User: The target is an acyltransferase from Bacteroidota.

Target sequence: MSRLVKAFIRWLTRNILKIRLGTDSYLSIPYVSVTGGSYIELGERSTIGKMAWLSAINSYKDQHFTPCIKIGADVTIGNYFCLTAIDNVSIANGCLISEHVYISDHGHGTDPNGGPPVSQPLYSKGSVYIGENTFLGYRVSILPGVHLGRNCVVGAHSVVTHSFPDYCVVAGVPARLLKQYNPQTQTWHNAAIRA

Starting binder: MIVEPKDEEELKALFRVFLEAEAAGADRFSHEALARMAVERLMARGVSEDDARMLGDFYLIIKENGFDFSEIERFVNS

Predicted structure:
Amino acid sequence: MSRLVKAFIRWLTRNILKIRLGTDSYLSIPYVSVTGGSYIELGERSTIGKMAWLSAINSYKDQHFTPCIKIGADVTIGNYFCLTAIDNVSIANGCLISEHVYISDHGHGTDPNGGPPVSQPLYSKGSVYIGENTFLGYRVSILPGVHLGRNCVVGAHSVVTHSFPDYCVVAGVPARLLKQYNPQTQTWHNAAIRA
Amino acid sequence: MIVEPKDEEELKALFRVFLEAEAAGADRFSHEALARMAVERLMARGVSEDDARMLGDFYLIIKENGFDFSEIERFVNS
């Protein structure tokens, strides 16, 4: 794709979708959906692949939100990325995110007495944060309220339901710690294997 | 309208091709026909066939989604 075609697409992304684009950042087309672009920032040299679904939700029925989606610098995101927010989702610098990753900071209400879920209000279970230089494998899901530290690795097809500190390798449904790097000793420590 | 300074005049030139196609036949031609006219004019200006076709597809997307050309006009004339 030529420089001029990329410039054209960046112009549309900034001026039509209203996304704040850092220098040399790029949102690929086609995309599935982009809503609330004015609440979205894509940092310098960061790229998002084709078929993205980005949704910063500022209203739902009679609810009002001030969502924030902040993707830092030098972040590479594969195709079919899905990120939805009513509160805050932040991806720090240098992250690598594979294809078909899902991230959300909210859900519908599931009160048994509240009627169908689509009729119930949205609520945030807490912000989502992905620390610097973290790798999210193919088809990883990051559930609301999850904070991952820096230099984490999340194995393919994992569902992350709770937070992990820096330097963790996690995997599974739900994700569990497999090993952790100790930067002071420069060694890896395996988690206990359970039968 | 925010654009990288090094690309501004080149990008305005491309958008002028879209505005010219729009002015020449917006009421008389289908959206697909207008996109083809834009491609032909882009190629006449030295744009490669691959790039011109991609830009024509984007013109068609703009038309099919009902986006008016006022923001483009404002950018070109800024």

All structures and binding effects here, however plausible, are predictions rather than measurements.

Does the binder mutant Phe18→Ile + Asp51→Ser improve on the start?

Model: No, predicted binding declines. Binder Phe18 originally rests against target Phe8, while Asp51 hydrogen-bonds to target Ser2 and touches Val5. The mutant cannot be placed reliably, and neither mutation can be blamed alone. The start remains the working design.

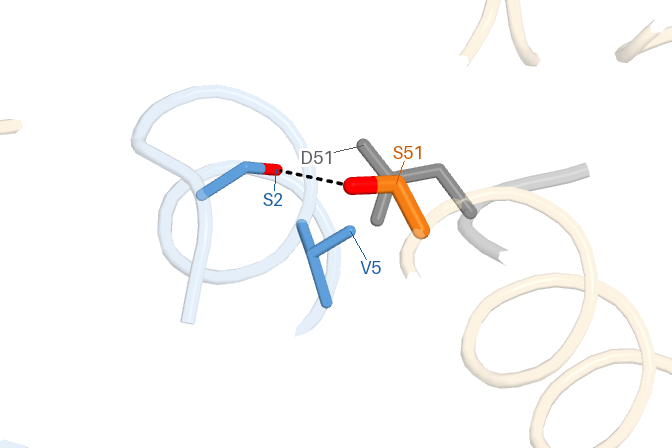
Asp51→Ser near target Ser2 and Val5, with the old side chain gray, the new one orange and target residues blue. These views use one predicted model apiece and draw its polar contacts as dashes; the text counts only contacts that most of the models share.

User: Does Met1→Arg bring stronger binding?

Model: No, modelled binding roughly matches the working design, so Met1 stays. This loop methionine lies against target Trp11 and Asn15. Arginine instead makes a backbone hydrogen bond with target Arg10, perhaps an even trade.

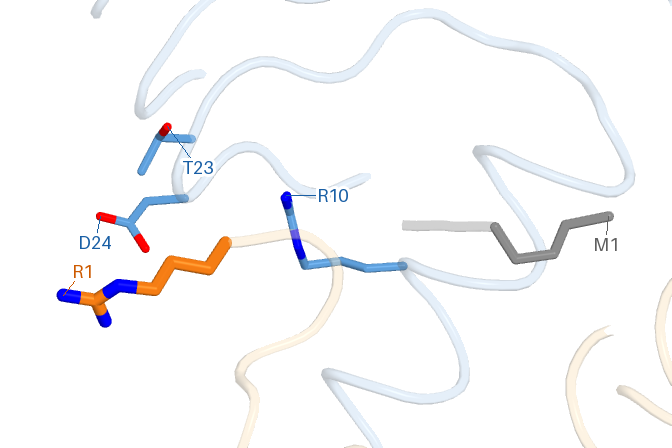
Met1→Arg near target Arg10, Thr23 and Asp24, with the old binder laid onto the new pose.

User: What does Glu4→Trp + Asp7→Trp do to affinity?

Model: It lowers predicted affinity. The binder's loop residue Glu4 has no steady partner, but Asp7 in helix 1 forms a salt bridge with target Arg3. Tryptophan cannot supply that charge, a possible cause, though no dependable pose emerges to confirm it.

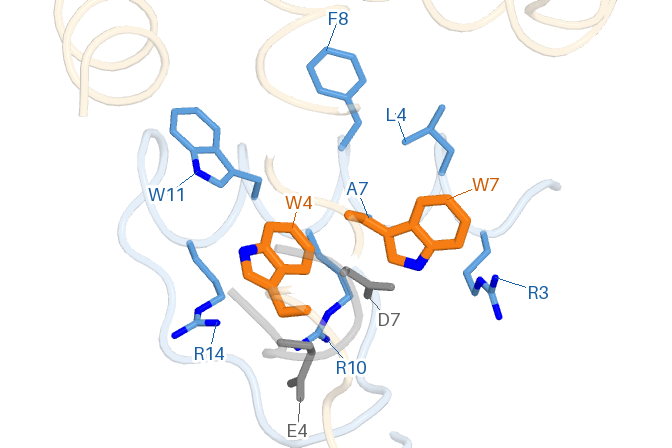
Glu4→Trp + Asp7→Trp near target Arg3, Arg10, Trp11 and Arg14.

User: Is binding preserved, improved or reduced following Leu11→Lys + Phe75→Tyr?

Model: Reduced, by prediction. Binder Leu11 in helix 1 nestles against target Phe8 and Trp11, and Phe75 in helix 4 meets the same tryptophan. The mutant's placement is uncertain, but adding a charge and a hydroxyl may suit this hydrophobic patch poorly.

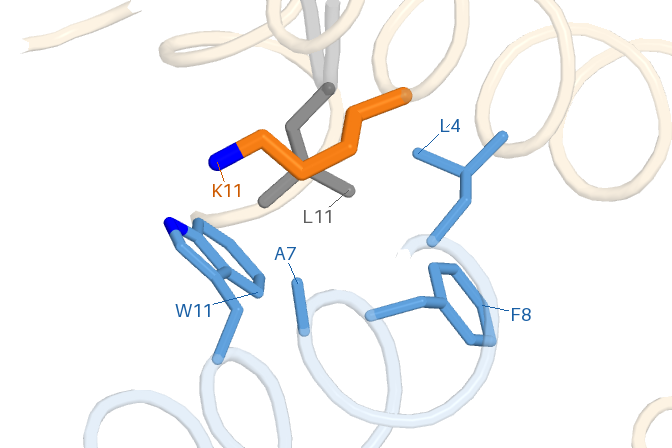
Leu11→Lys near target Leu4, Ala7, Phe8 and Trp11.

User: Does Leu11→Met + Phe67→Tyr improve binding over the working design?

Model: No, computed binding is on a par, and neither is kept. Binder Leu11 touches target Phe8 and Trp11, and loop residue Phe67 touches target Ile16. The replacements remain hydrophobic and aromatic, respectively, which may explain the tolerance, though their contacts are unresolved.

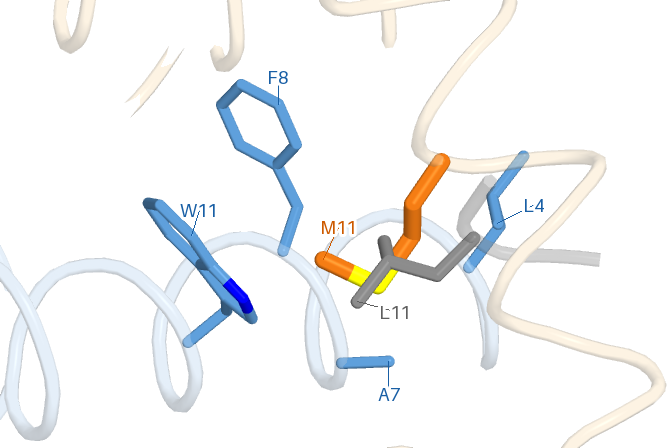
Leu11→Met near target Leu4, Ala7, Phe8 and Trp11.

User: Does Glu4→Tyr strengthen binding?

Model: No, binding is predicted to weaken. Binder Glu4 has no lasting contact and the mutant has no trustworthy pose, so contacts do not explain this. Negative charge may help near the target's arginine-rich helix.

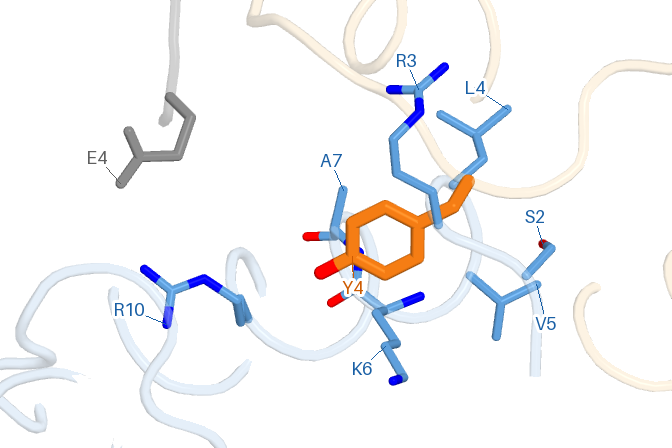
Glu4→Tyr laid onto the earlier pose, near target Arg3, Lys6 and Arg10.

User: What does Phe15→Met + Phe18→Ile do to affinity?

Model: It leaves expected affinity about unchanged, so the working design stands. In binder helix 1, Met15 keeps phenylalanine's contacts with target Phe8 and Trp11, and Ile18 still reaches Phe8. Binder Ile61 also picks up target Ile29. Hydrophobic side chains without rings appear adequate here.

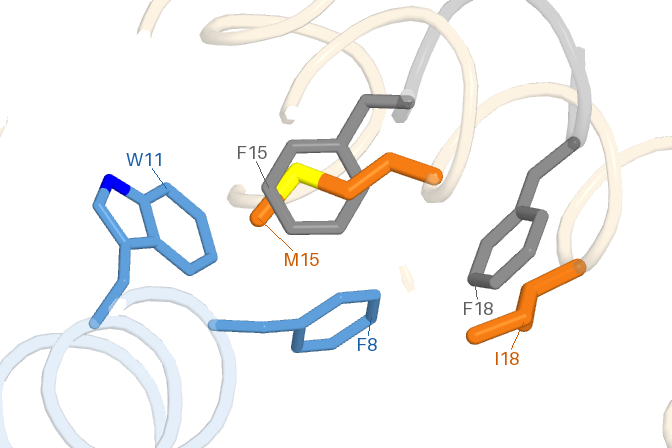
Phe15→Met + Phe18→Ile beside target Phe8 and Trp11.

User: Is binding preserved, improved or reduced following Phe58→Trp?

Model: Greatly improved, in the prediction. Phe58 in binder helix 3 touches target Ile9 and Ile29. Tryptophan keeps both and adds Leu12, Thr13 and Leu17, so its larger ring probably covers this mostly nonpolar surface better. Binder Asp51 now hydrogen-bonds to the backbone of target Ser2. This mutant becomes the working design.

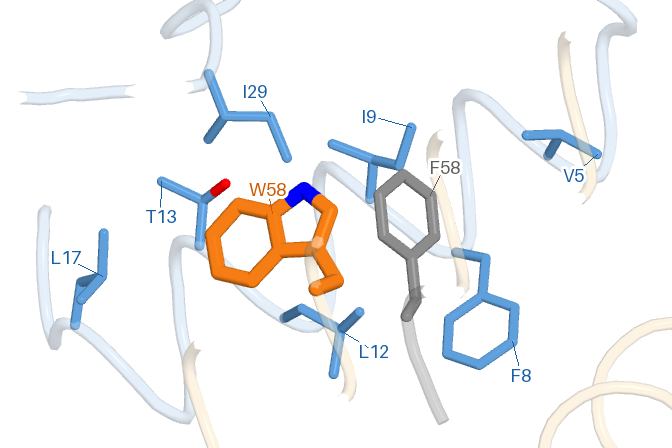
Phe58→Trp among target Ile9, Leu12, Thr13, Leu17 and Ile29.

User: Does Phe18→Val + Ile62→Thr improve on that design?

Model: No, modelled binding declines. Binder Val18 retains the contact with target Phe8, but in helix 3, Thr62 loses isoleucine's hold on target Ile16. Binder Trp58 also parts from target Ile9 and Thr13. Two smaller side chains, one polar, may loosen the hydrophobic packing.

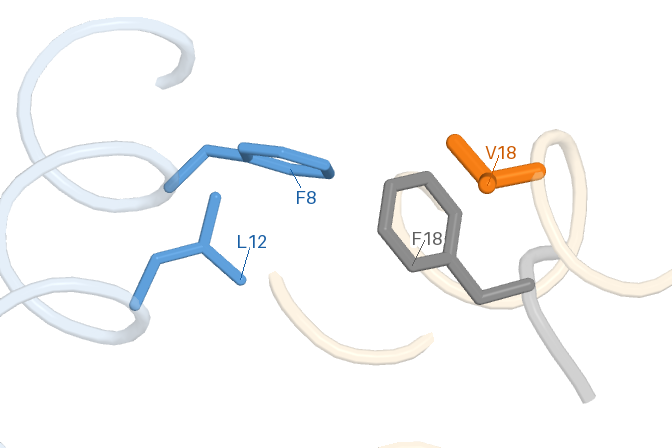
Phe18→Val beside target Phe8 and Leu12.

User: Does Glu71→Arg + Ile72→Arg give stronger binding?

Model: No, computed binding weakens. In binder helix 4, Glu71 forms a salt bridge with target Lys18, and Ile72 leans on target Trp11. Neither arginine finds a steady partner, and extra positive charge plausibly suits this basic stretch poorly.

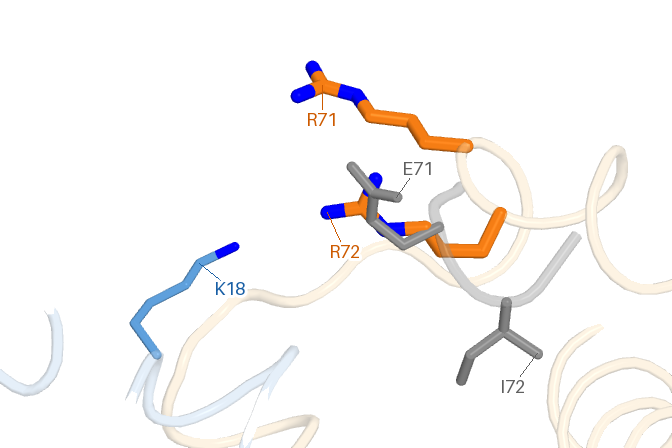
Glu71→Arg + Ile72→Arg near target Lys18, with the old binder laid onto the new pose.

User: What does Met54→Tyr + Asp57→Glu do to affinity?

Model: It lowers predicted affinity sharply. In binder helix 3, Met54 lies against target Ile9 and Ile29, and Asp57 grazes the latter. Tyr54 meets target Val5 instead, Glu57 holds nothing steadily, and the binder shifts. A rigid ring may fit worse than flexible methionine, although the two mutations' effects cannot be separated.

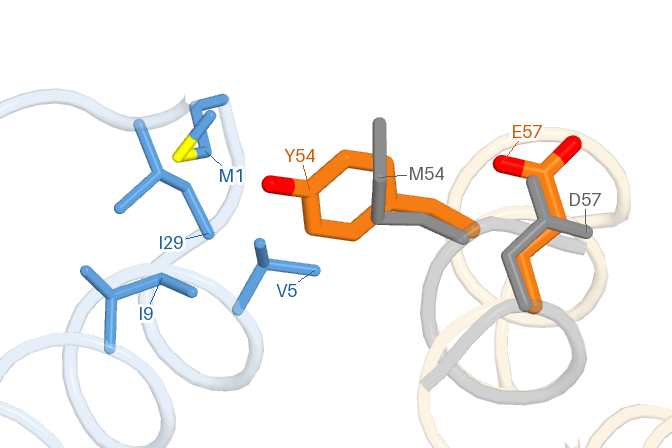
Met54→Tyr + Asp57→Glu near target Val5, Ile9 and Ile29, with the old binder laid onto the new pose.

User: Is binding preserved, improved or reduced following Ile2→Val + Phe67→Leu?

Model: Greatly reduced, according to the prediction. Binder Ile2 has no stable contact in the working design, and valine only brushes target Arg14. Binder Phe67 spans target Ile16 and Leu17, whereas leucine reaches only Ile16. Losing the ring may matter, but binder Asp51 and Leu55 also change contacts, leaving the cause open.

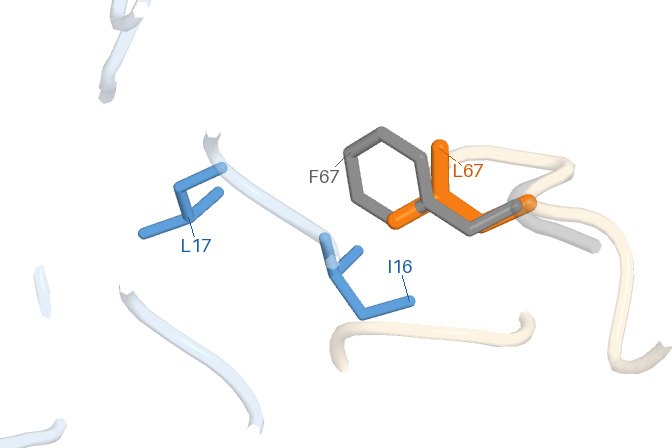
Phe67→Leu beside target Ile16 and Leu17.

User: Does Met1→Tyr + Ile62→Met improve binding?

Model: Yes, predicted binding improves. Binder Met1 has no steady partner in the working design, while tyrosine lies against target Trp11 and Asn15. Met62 gives up isoleucine's contact with target Ile16, but binder Ile2, Leu11 and Leu14 gain target Arg14, Trp11 and Leu4, respectively. Better packing along the target helix may outweigh the loss. Both mutations are carried forward.

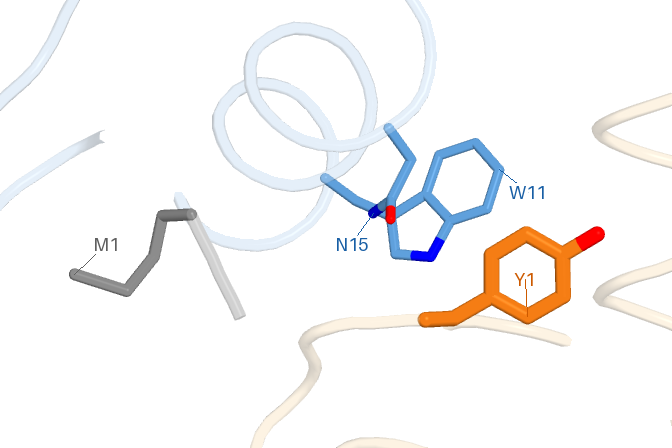
Met1→Tyr beside target Trp11 and Asn15, with the old binder laid onto the new pose.

User: Does Asp51→Val bring stronger binding?

Model: No, modelled binding weakens severely. Asp51 in binder helix 3 touches target Met1 and Val5 and hydrogen-bonds to the backbone of Ser2. Valine's side chain cannot make that bond, and the mutant has no reliable pose, suggesting that aspartate helps anchor the binder.

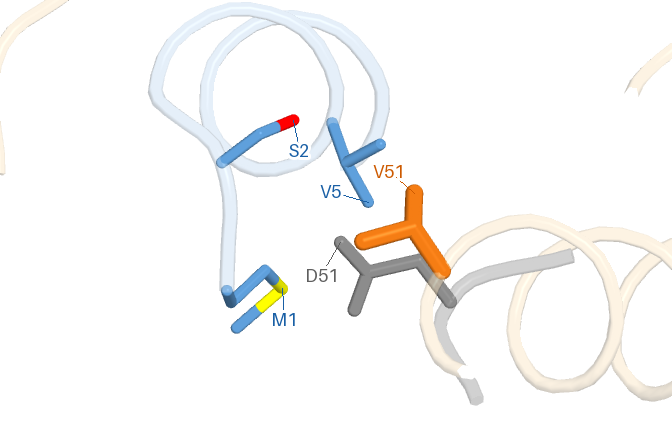
Asp51→Val laid onto the earlier pose, near target Met1, Ser2 and Val5.

User: What does Asp57→Leu + Trp58→Gly do to affinity?

Model: It raises predicted affinity, and both mutations are kept. Binder Asp57 has no steady contact, whereas leucine reaches target Ile29 and Pro30. Gly58 only skims target Phe8, Leu12 and Ile29, which tryptophan presses against. Elsewhere, binder Glu4 gains salt bridges with target Arg10 and Arg14. Removing the bulky ring may let the binder resettle while leucine supplies hydrophobic contact, but neither mutation earns the credit alone.

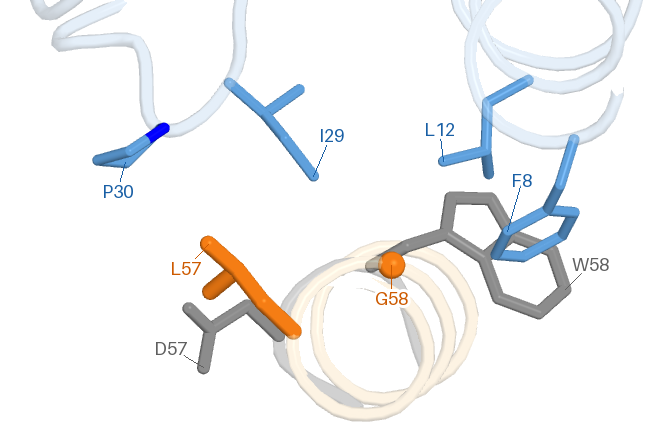
Asp57→Leu + Trp58→Gly near target Phe8, Leu12, Ile29 and Pro30, with the old binder laid onto the new pose.

User: Which design is best overall?

Model: The one carrying Met1→Tyr + Asp57→Leu + Phe58→Gly + Ile62→Met, which is predicted to bind far better than the start.

Its sequence: YIVEPKDEEELKALFRVFLEAEAAGADRFSHEALARMAVERLMARGVSEDDARMLGLGYLIMKENGFDFSEIERFVNS

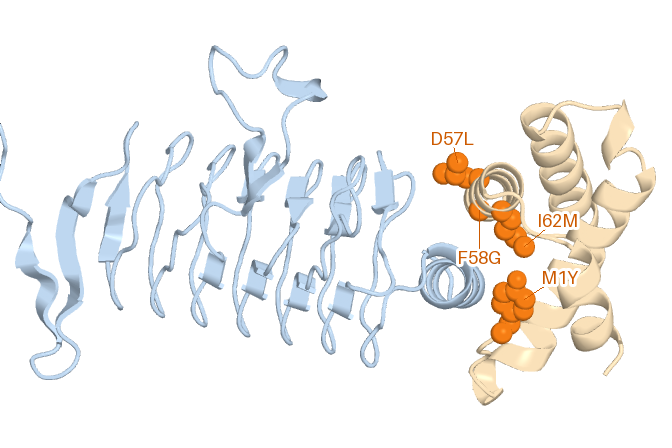
The final complex, with the target pale blue, the binder pale orange and side chains that differ from the start as orange spheres.

User: What does this target want from a binder?

Model: The predictions favor a broad hydrophobic face. Binder Leu11, Leu14, Phe15, Phe18, Leu55 and Met62 together cover target Leu4, Phe8 and Trp11, with methionine and isoleucine tolerated as a pair at 15 and 18. Aromatic residues appear to suit binder positions 1 and 67, near target Trp11, Asn15 and Ile16. Around target Ile29, nonpolar contact can come from binder Trp58 or, better, from Leu57 paired with Gly58 and supported by Met54 and Ile61.

At the edges, they favor acidic side chains: binder Asp51 for its hydrogen bond to target Ser2, Asp7 and Glu10 for target Arg3, and Glu4 for target Arg10 and Arg14.

They argue against valine at binder position 51 and tyrosine at 4. Less certainly, because the evidence comes from paired mutations, they disfavor positive charge at 11, 71 and 72, tryptophan at 7, tyrosine at 54, threonine at 62 and leucine at 67.